A phenylalanine on one of the target's strands offers its ring to the nanobody's CDR1 loop, within a site that stretches across neighboring strands to an acidic loop. The target is a DUF3168 domain-containing protein from Bacillales.

Target sequence: MIDMLSVIYEKLKTNEVIKAQCGSRIFYYELPETAATDKPFMLIIPMDVPVPVNYGGNTNHSEEYLYQIDVQSHDRKVVKIVQNEIRKELENINLYQQTNGFDEYFNGTKRYVDARRYIGIPFRYQLDTQ

Starting nanobody sequence: QVQLQESGGGLVQPGGSLRLSCAASGFISDFHLMNWVRQAPGEGREWVSSINWDGTRIYYADSVKGRFTIARDNVKNTLYLLMDSLKSDDTAVYYCARTPQYILRRVDFLDSWGQGTQVTVSS

This is the structural model for those sequences.
Amino acid sequence: MIDMLSVIYEKLKTNEVIKAQCGSRIFYYELPETAATDKPFMLIIPMDVPVPVNYGGNTNHSEEYLYQIDVQSHDRKVVKIVQNEIRKELENINLYQQTNGFDEYFNGTKRYVDARRYIGIPFRYQLDTQ
Amino acid sequence: QVQLQESGGGLVQPGGSLRLSCAASGFISDFHLMNWVRQAPGEGREWVSSINWDGTRIYYADSVKGRFTIARDNVKNTLYLLMDSLKSDDTAVYYCARTPQYILRRVDFLDSWGQGTQVTVSS
């Protein structure tokens, strides 16, 4: 059984640019109540239960996944730099950016939020042969 | 940009009820939560309740659960807080504010504050 959240987390955590900016501040689903937020952070959010897209094939190869990934920072350039690296890493596992993302400055908190949604079939070519 | 205007506060006896309203002008989407927050004199801000875009996720602080009801009307772009069984501890200025959707219970992420509406519970 492959835990897709862990796969995404490990790929993003080991990216040198993401590591330099977010460090260990990569969380699932929601920001923990006790998390320090003076530095950039990332949320990885599964949006739906995986959806079957091909009948009769390998079920891991046949499921479509949808994730939202939020990056927040007091620095506008950081959210863009991190999201560009996320897009590159996720393309390598067949998760592609959708057009319905979110890019806003929260003036009251002085935070930039870049939230993007990524969709695809991460096991389509059986890149993980095990 | 979003502007928020709270109303409906007042003086009420313990056990009474009030309905607060928050009229919003500007952008609110499925990337946001709407929140009620209160601040008693000399105290920090206390998160009270949150609701997502379509009302399918609603959250309450333990101190108000079972007594307060949050609701929203997306046609009127208005947020409500129905407050029942009011106690003296509920005396505060009540504010509405927005946050990014997956930031829960964090008053330090609240954005676009109104002037607030005073709720006073006294005999």
């Amino acid at each position: 059984m492959i835990d897709m959240l862990s796969v995404i987390y490990e790929k993003l955590k080991t990216n040198e640019v993401i590591k330099a900016q977010c460090g260990s501040r990569i969380f699932y689903y929601e920001l923990p109540e006790t998390a320090a937020t003076d530095k950039p952070f990332m949320l990885i959010i599964p949006m739906d239960v995986p959806v079957p897209v091909n009948y009769g094939g390998n079920t891991n190869h046949s499921e479509e996944y949808l994730y939202q990934i939020d990056v927040q920072s007091h620095d506008r350039k950081v959210v863009k730099i991190v999201q560009n690296e996320i897009r590159k890493e996720l393309e390598n596992i067949n998760l592609y950016q959708q057009t319905n993302g979110f890019d806003e400055y929260f003036n009251g908190t002085k935070r930039y939020v870049d939230a993007r949604r990524y969709i695809g079939i991460p096991f389509r070519y059986q890149l993980d042969t095990q | 940009q979003v502007q928020l205007q709270e109303s409906g506060g007042g003086l009420v006896q313990p056990g009474g009820s009030l309905r607060l309203s928050c009229a919003a002008s500007g952008f609110i989407s499925d990337f946001h939560l709407m929140n009620w927050v209160r601040q008693a004199p000399g105290e920090g801000r206390e998160w009270v309740s949150s609701i997502n875009w379509d009302g399918t996720r609603i959250y309450y602080a333990d101190s108000v659960k079972g007594r307060f009801t949050i609701a929203r009307d997306n046609v009127k772009n208005t947020l409500y807080l129905l407050m029942d069984s009011l106690k003296s501890d509920d005396t505060a200025v009540y504010y509405c504010a927005r946050t990014p959707q997956y930031i829960l219970r964090r008053v330090d992420f609240l954005d676009s504050w109104g002037q607030g509406t005073q709720v006073t519970v006294s005999s």

All structures and binding changes here are computed predictions, not experimental observations. Numbering runs sequentially along each chain. At the start, binder F27, F31 and H32 surround that phenylalanine, target F102, while CDR3 reaches from target E104 and F106 to the loop bearing E30 and E33. Each candidate makes substitutions in the baseline, the best nanobody so far, and replaces it only by ranking better.

What does T99S do in CDR3?

Result: The candidate ranks better, and T99S enters the baseline. Threonine and serine alike only graze target F106. The substitution removes a methyl group and keeps the hydroxyl, but the contacts do not explain the gain.

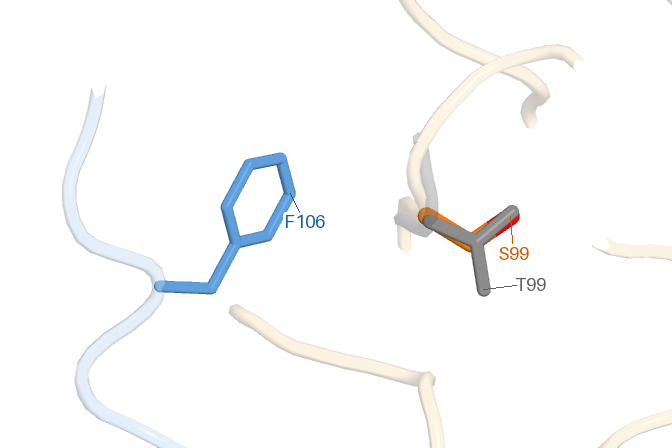
T99S beside target F106, with the old side chain in gray, the new one in orange and the target in blue. Here and below, any dashes link polar atoms that lie close in one sampled model; the text goes by what most predictions agree on, which may be fewer bonds.

How does H32L+D111F fare?

Result: It is far inferior by the score. In the baseline, binder H32 lies against target F102 and F106 and hydrogen-bonds to E104, while binder D111 in CDR3 meets target F106 and bonds to the G108 backbone. The candidate cannot be placed reliably on the target. Neither hydrophobic side chain could supply those hydrogen bonds, which may contribute.

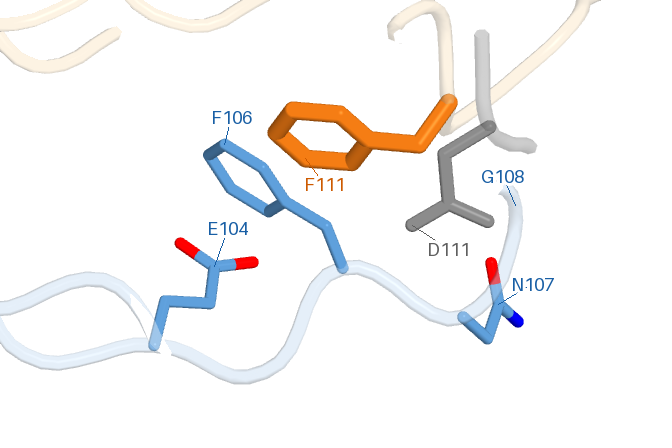
D111F with target E104, F106, N107 and G108.

What follows from Q101L in CDR3?

Result: The nanobody is predicted to bind more weakly. Neither glutamine nor leucine keeps a consistent contact with the target in this background, leaving the loss unexplained.

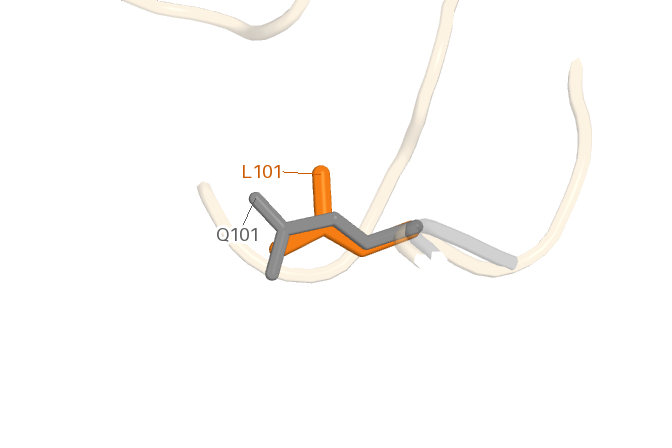
Q101L, with no target residue near enough to draw.

How does CDR3 respond to F109Y+D111Q?

Result: The modelled interface deteriorates sharply. Binder F109 sits among target L31, T37, F41 and R111; tyrosine trades L31 for T109 and adds a hydrogen bond to R111. Binder Q111 bonds to target N107 instead of the G108 backbone, and binder H32 loses target F106. The new polar contacts apparently fail to repay the rearrangement, though neither substitution can be blamed alone.

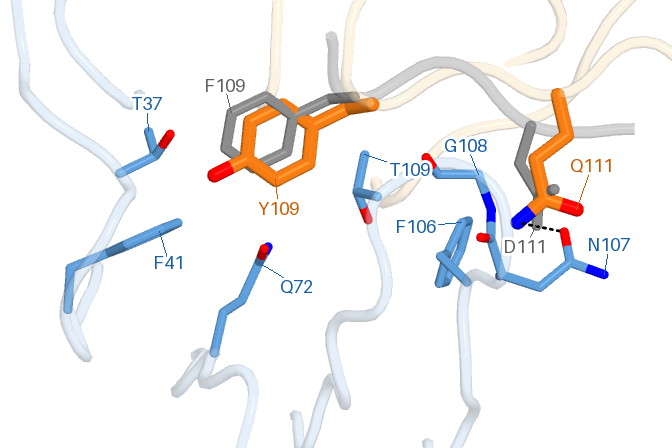
F109Y+D111Q among target T37, F41, F106, N107, G108 and T109.

What happens with D30Y+D111S?

Result: The pair ranks far worse. Binder D30 in CDR1 forms a salt bridge with target R117, and binder D111 contacts target F106 and G108. With both acids replaced, no dependable binding geometry emerges, so the loss cannot be traced to either.

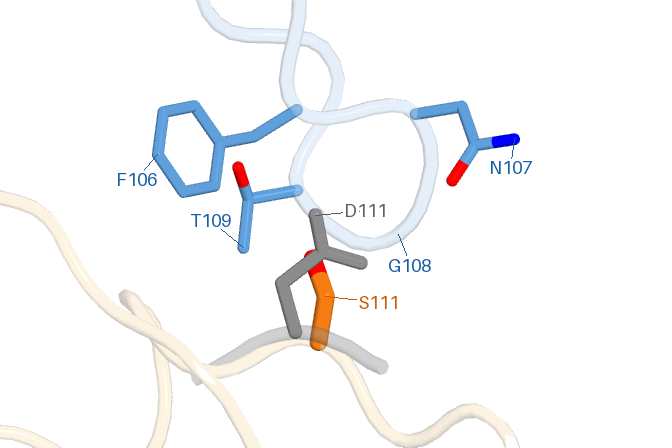
D111S with target F106, N107, G108 and T109.

What is the effect of R105S in CDR3?

Result: This substitution is computed to be unfavorable. Binder R105 forms salt bridges with target E30 and E33, whereas the short, neutral serine scarcely reaches E33. Binder Y102 gains contact with target E30, but that probably cannot replace a positive charge beside an acidic loop.

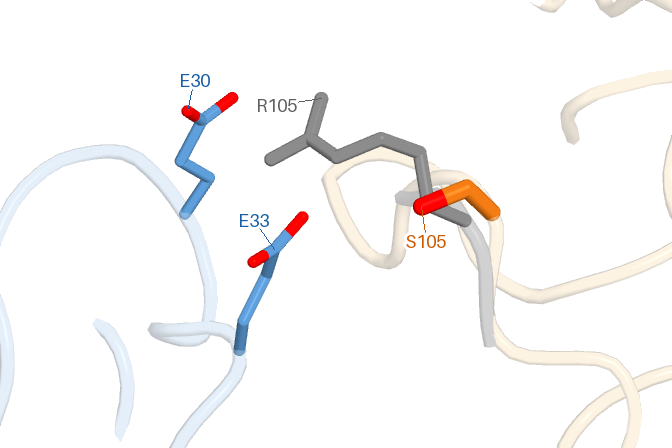
R105S beside target E30 and E33.

What comes of H32N+Y102G+F109L?

Result: The modelled interface improves, and all three join the baseline. Binder N32 keeps target F102 but gives up E104 and F106. Binder G102 loses the tyrosine's contacts with target Y29 and I45 while retaining the main-chain hydrogen bond to L31, and binder L109 holds only target T37.

Elsewhere, binder S29, R57 and R98 gain contacts with target F102, the P46 backbone and F106, respectively, while binder D30 loses its salt bridge and binder R105 stops resting on target E33. Smaller side chains may let the loops settle differently, but no single substitution can be credited.

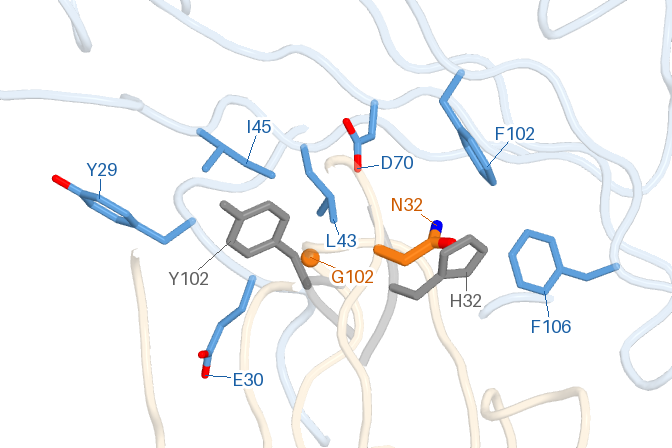
Y102G+H32N with target Y29, E30, I45, F102 and F106.

What does L110F do in CDR3?

Result: The ranking is essentially unchanged, and leucine stays. Either side chain only brushes target T109, so the larger ring seems to have little to engage.

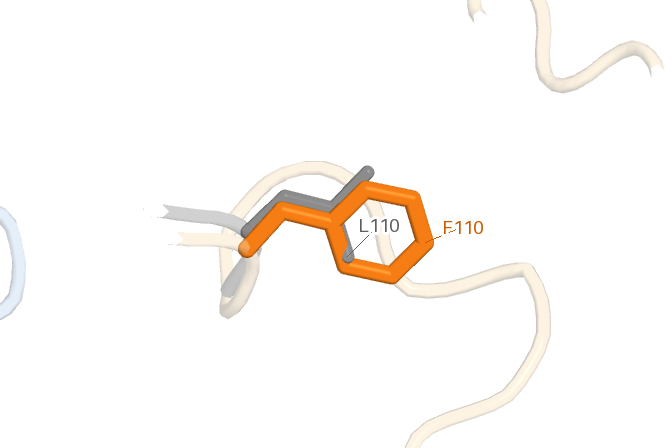
L110F, with no target residue close enough to show.

How does I103R+R105L compare?

Result: Predicted binding is much weaker. Binder I103 nestles against target L31, F41 and Q72; arginine leaves that largely hydrophobic patch to pair with E30. Binder L105 cannot keep that position's salt bridge to target E30 and merely skims E33. Although binder L109 gains target L31, binder G102 loses its backbone bond to it. Moving the charge thus seems to unseat this stretch of CDR3.

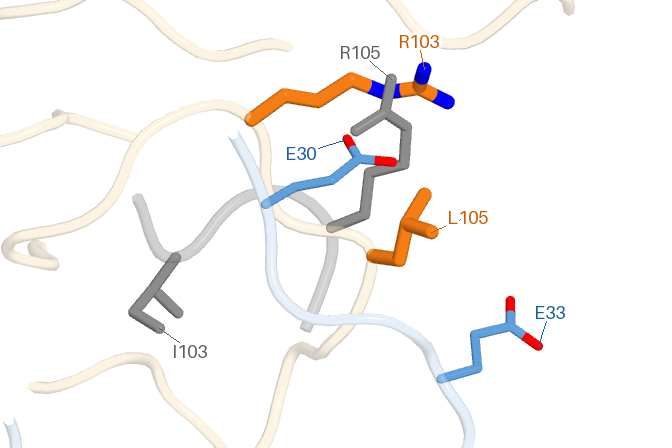
I103R+R105L near target E30 and E33, with the old binder laid onto the new pose.

Where does S99K+L104N rank?

Result: It ranks far worse. Lysine, like serine, only grazes target F106, while asparagine largely gives up the contact of binder L104 with target E30. Binder I103 also loses target L31 and Q72. Binder D30 regains target R117 and binder D111 trades a backbone partner, target T109, for N107, but these bonds apparently do not offset the looser CDR3 packing.

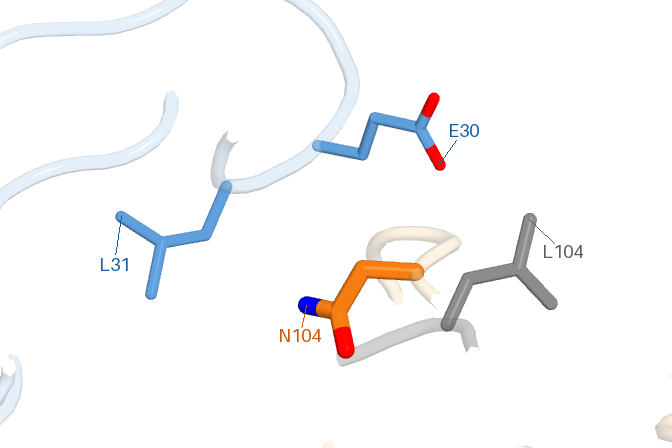
L104N beside target E30 and L31.

What follows from F31S in CDR1?

Result: The substitution is computed to be strongly unfavorable. The ring of binder F31 lies among target Q68, G101, F102, A115 and R117. Serine keeps F102 and hydrogen-bonds to Q68 and R117, and binder D30 recovers its salt bridge. As this is the only substitution, it suggests that filling this surface matters more than adding polar bonds.

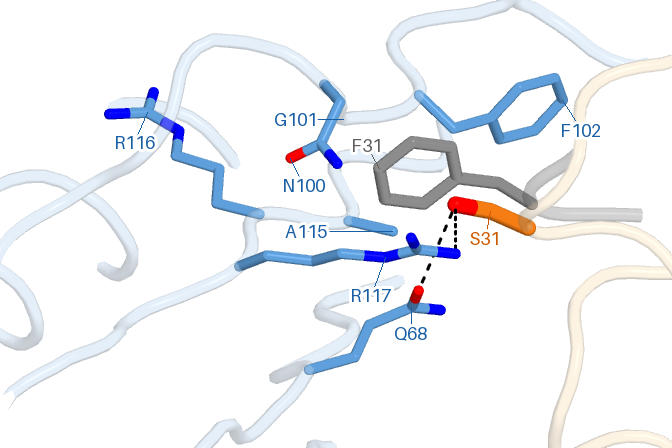
F31S among target Q68, G101, F102, A115 and R117.

How does D30E+S99L+R105D fare?

Result: By the score it is far inferior. In the baseline, binder D30 and S99 lightly touch target R117 and F106, respectively, and binder R105 pairs with target E30. The candidate has no trustworthy placement. Repulsion between the new aspartate and the acidic loop is plausible, though the other substitutions may contribute.

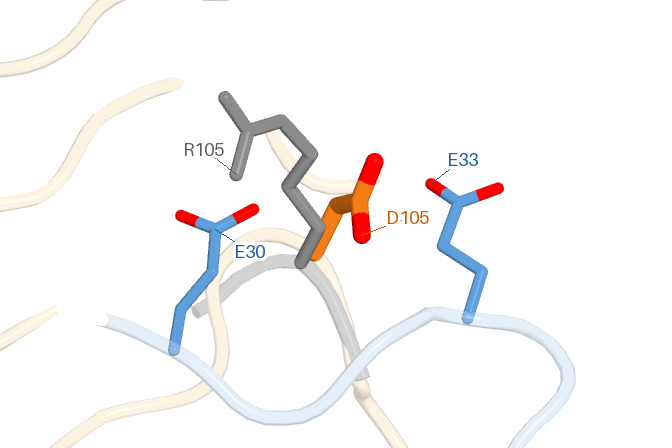
R105D near target E30 and E33, with the variant laid onto the earlier design's pose.

What is the effect of Q101L+L104I?

Result: The nanobody is predicted to bind more tightly, and both substitutions are carried forward. Binder Q101 only skirts the target's strands, whereas leucine settles against the hydrophobic target I45 and M47. Binder I104 preserves the contact with target E30. Binder D30 regains its bonds to target R117 and binder L109 reaches target R111, while binder I103 loses target Q72 and binder D111 its bond to target T109.

Q101L alone was unfavorable earlier. The intervening substitutions may have brought it within reach of the target, although L104I could also account for the gain.

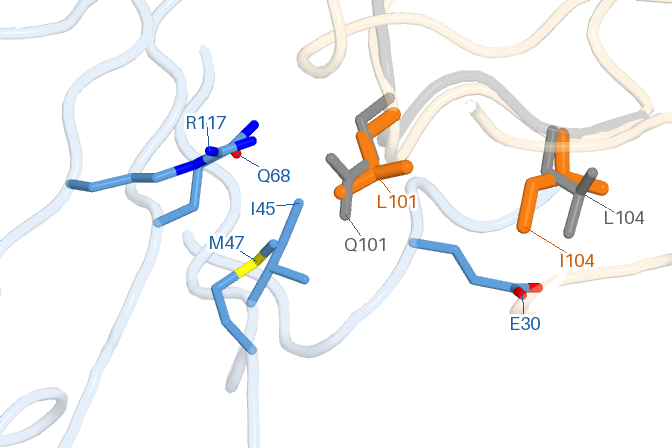
Q101L+L104I with target E30, I45, M47, Q68 and R117.

What happens with R98K+L101I?

Result: The modelled interface deteriorates. Lysine keeps the salt bridge of binder R98 to target E104 but loses F106. Isoleucine, branched nearer the backbone, hardly reaches target I45 and M47, and binder L109 loses target R111. Shape appears to matter even when charge and hydrophobicity are conserved.

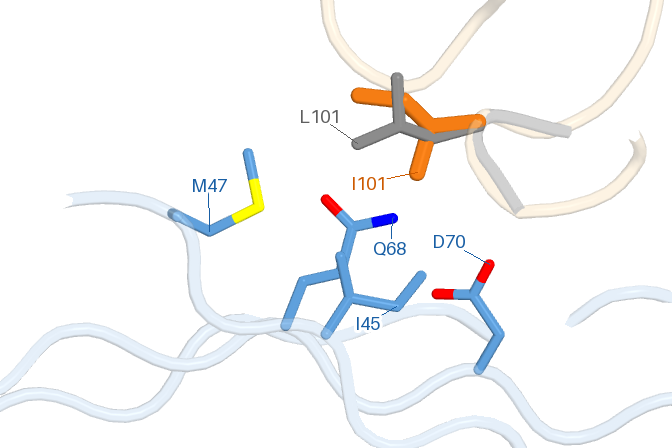
L101I with target I45, M47, Q68 and D70.

How does F31L+N32S+L101E compare?

Result: This candidate ranks worse. Binder L31 retains the ring's partners except target N100 and adds a backbone hydrogen bond to Q68. Binder S32 still meets target F102, and binder E101 still lies on target I45 and M47, where a charge is probably costly. The binder's D30 salt bridge and the contact of its R98 with target F106 also disappear.

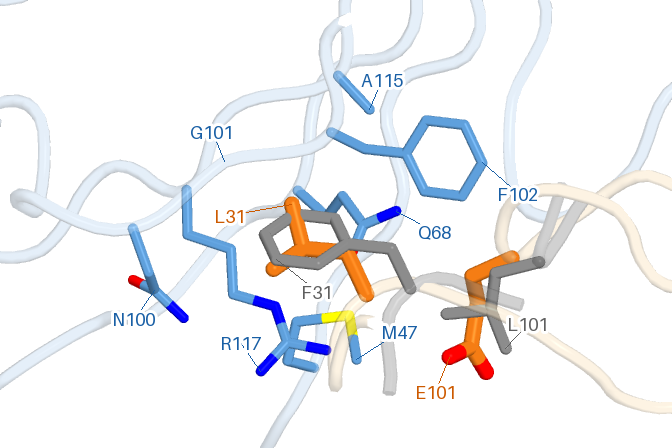
F31L+L101E among target M47, Q68, F102, A115 and R117.

What does L101P+G102Y do?

Result: Binding is expected to weaken. Proline leaves target I45 and M47 for F102, while the restored tyrosine takes I45 but lacks glycine's main-chain bond to target L31. Binder D30 and R57 lose their bonds too, although binder P100 gains target Q72 and binder D111 gains target T109. Both substitutions restrict the backbone, which may reshape CDR3.

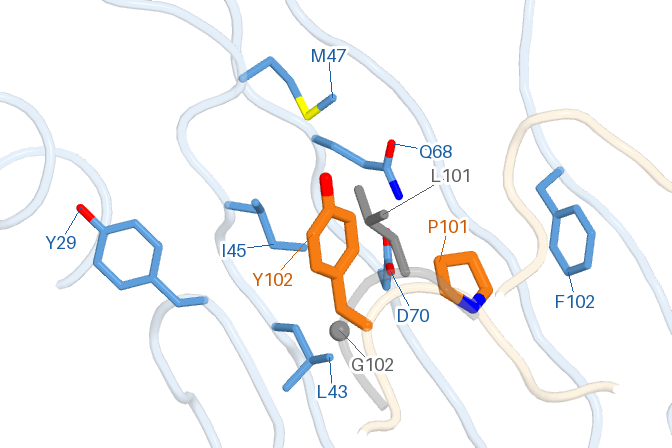
L101P+G102Y with target Y29, I45, M47 and F102.

What comes of F31T+R106F+D108H?

Result: The combination is computed to be highly unfavorable. It removes the ring of binder F31 and the side chain of binder R106, which hydrogen-bonds to the backbone of target P32, E33 and A35. Binder D108 only brushes target T37 and T109. No reliable complex emerges, so the first two losses are likely but unproven causes.

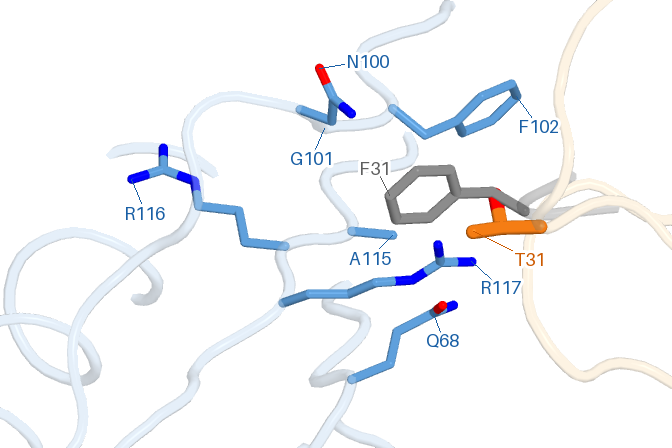
F31T among target Q68, F102, A115 and R117, with the variant laid onto the earlier design's pose.

How does D111N fare?

Result: It is about level by the score, and aspartate stays. Asparagine keeps target F106 and exchanges the G108 backbone bond for packing and hydrogen bonds with T109. A negative charge therefore seems dispensable here.

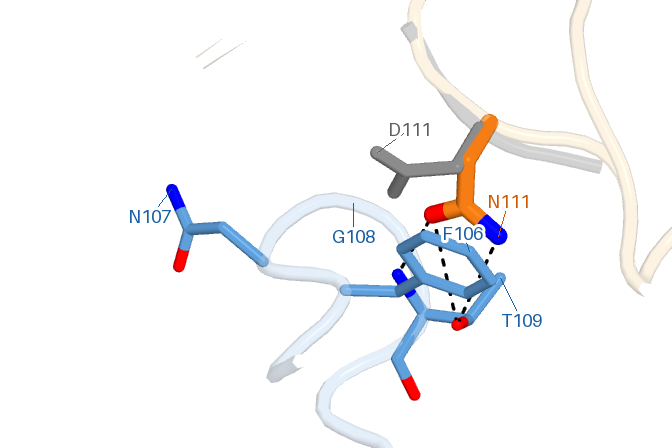
D111N with target F106, N107, G108 and T109.

The best design carries H32N+T99S+Q101L+Y102G+L104I+F109L. It ranks far better than the start, and its interface is predicted with confidence.

Final nanobody sequence: QVQLQESGGGLVQPGGSLRLSCAASGFISDFNLMNWVRQAPGEGREWVSSINWDGTRIYYADSVKGRFTIARDNVKNTLYLLMDSLKSDDTAVYYCARSPLGIIRRVDLLDSWGQGTQVTVSS

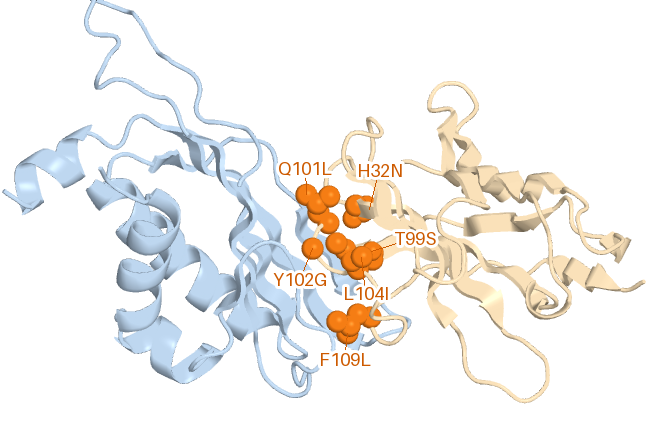
The final complex, with the target pale blue, the binder pale orange and the side chains that differ from the start as orange spheres.

What does this target want from a binder?

The predictions favor an aromatic ring at binder position 31, lying among target Q68, F102 and R117, and a positive charge at binder 105 facing target E30 and E33. Between them, they favor hydrophobic CDR3 side chains: L101 on target I45 and M47 when the loop allows it, I103 on target L31 and F41, and isoleucine or leucine at 104. The best model also keeps the main-chain bond from binder G102 to target L31, binder R98 paired with target E104, and binder R106 bonded to the acidic loop's backbone, though none is tested alone. Binder position 111 accepts aspartate or asparagine.

The predictions disfavor serine at binder 31 or 105. On the weaker evidence of combined substitutions, they also disfavor an acid at 101 or 105, proline at 101, polar side chains at 103 or 104, and bulk at 99. Added hydrogen bonds repeatedly fail to make up for lost packing in these models.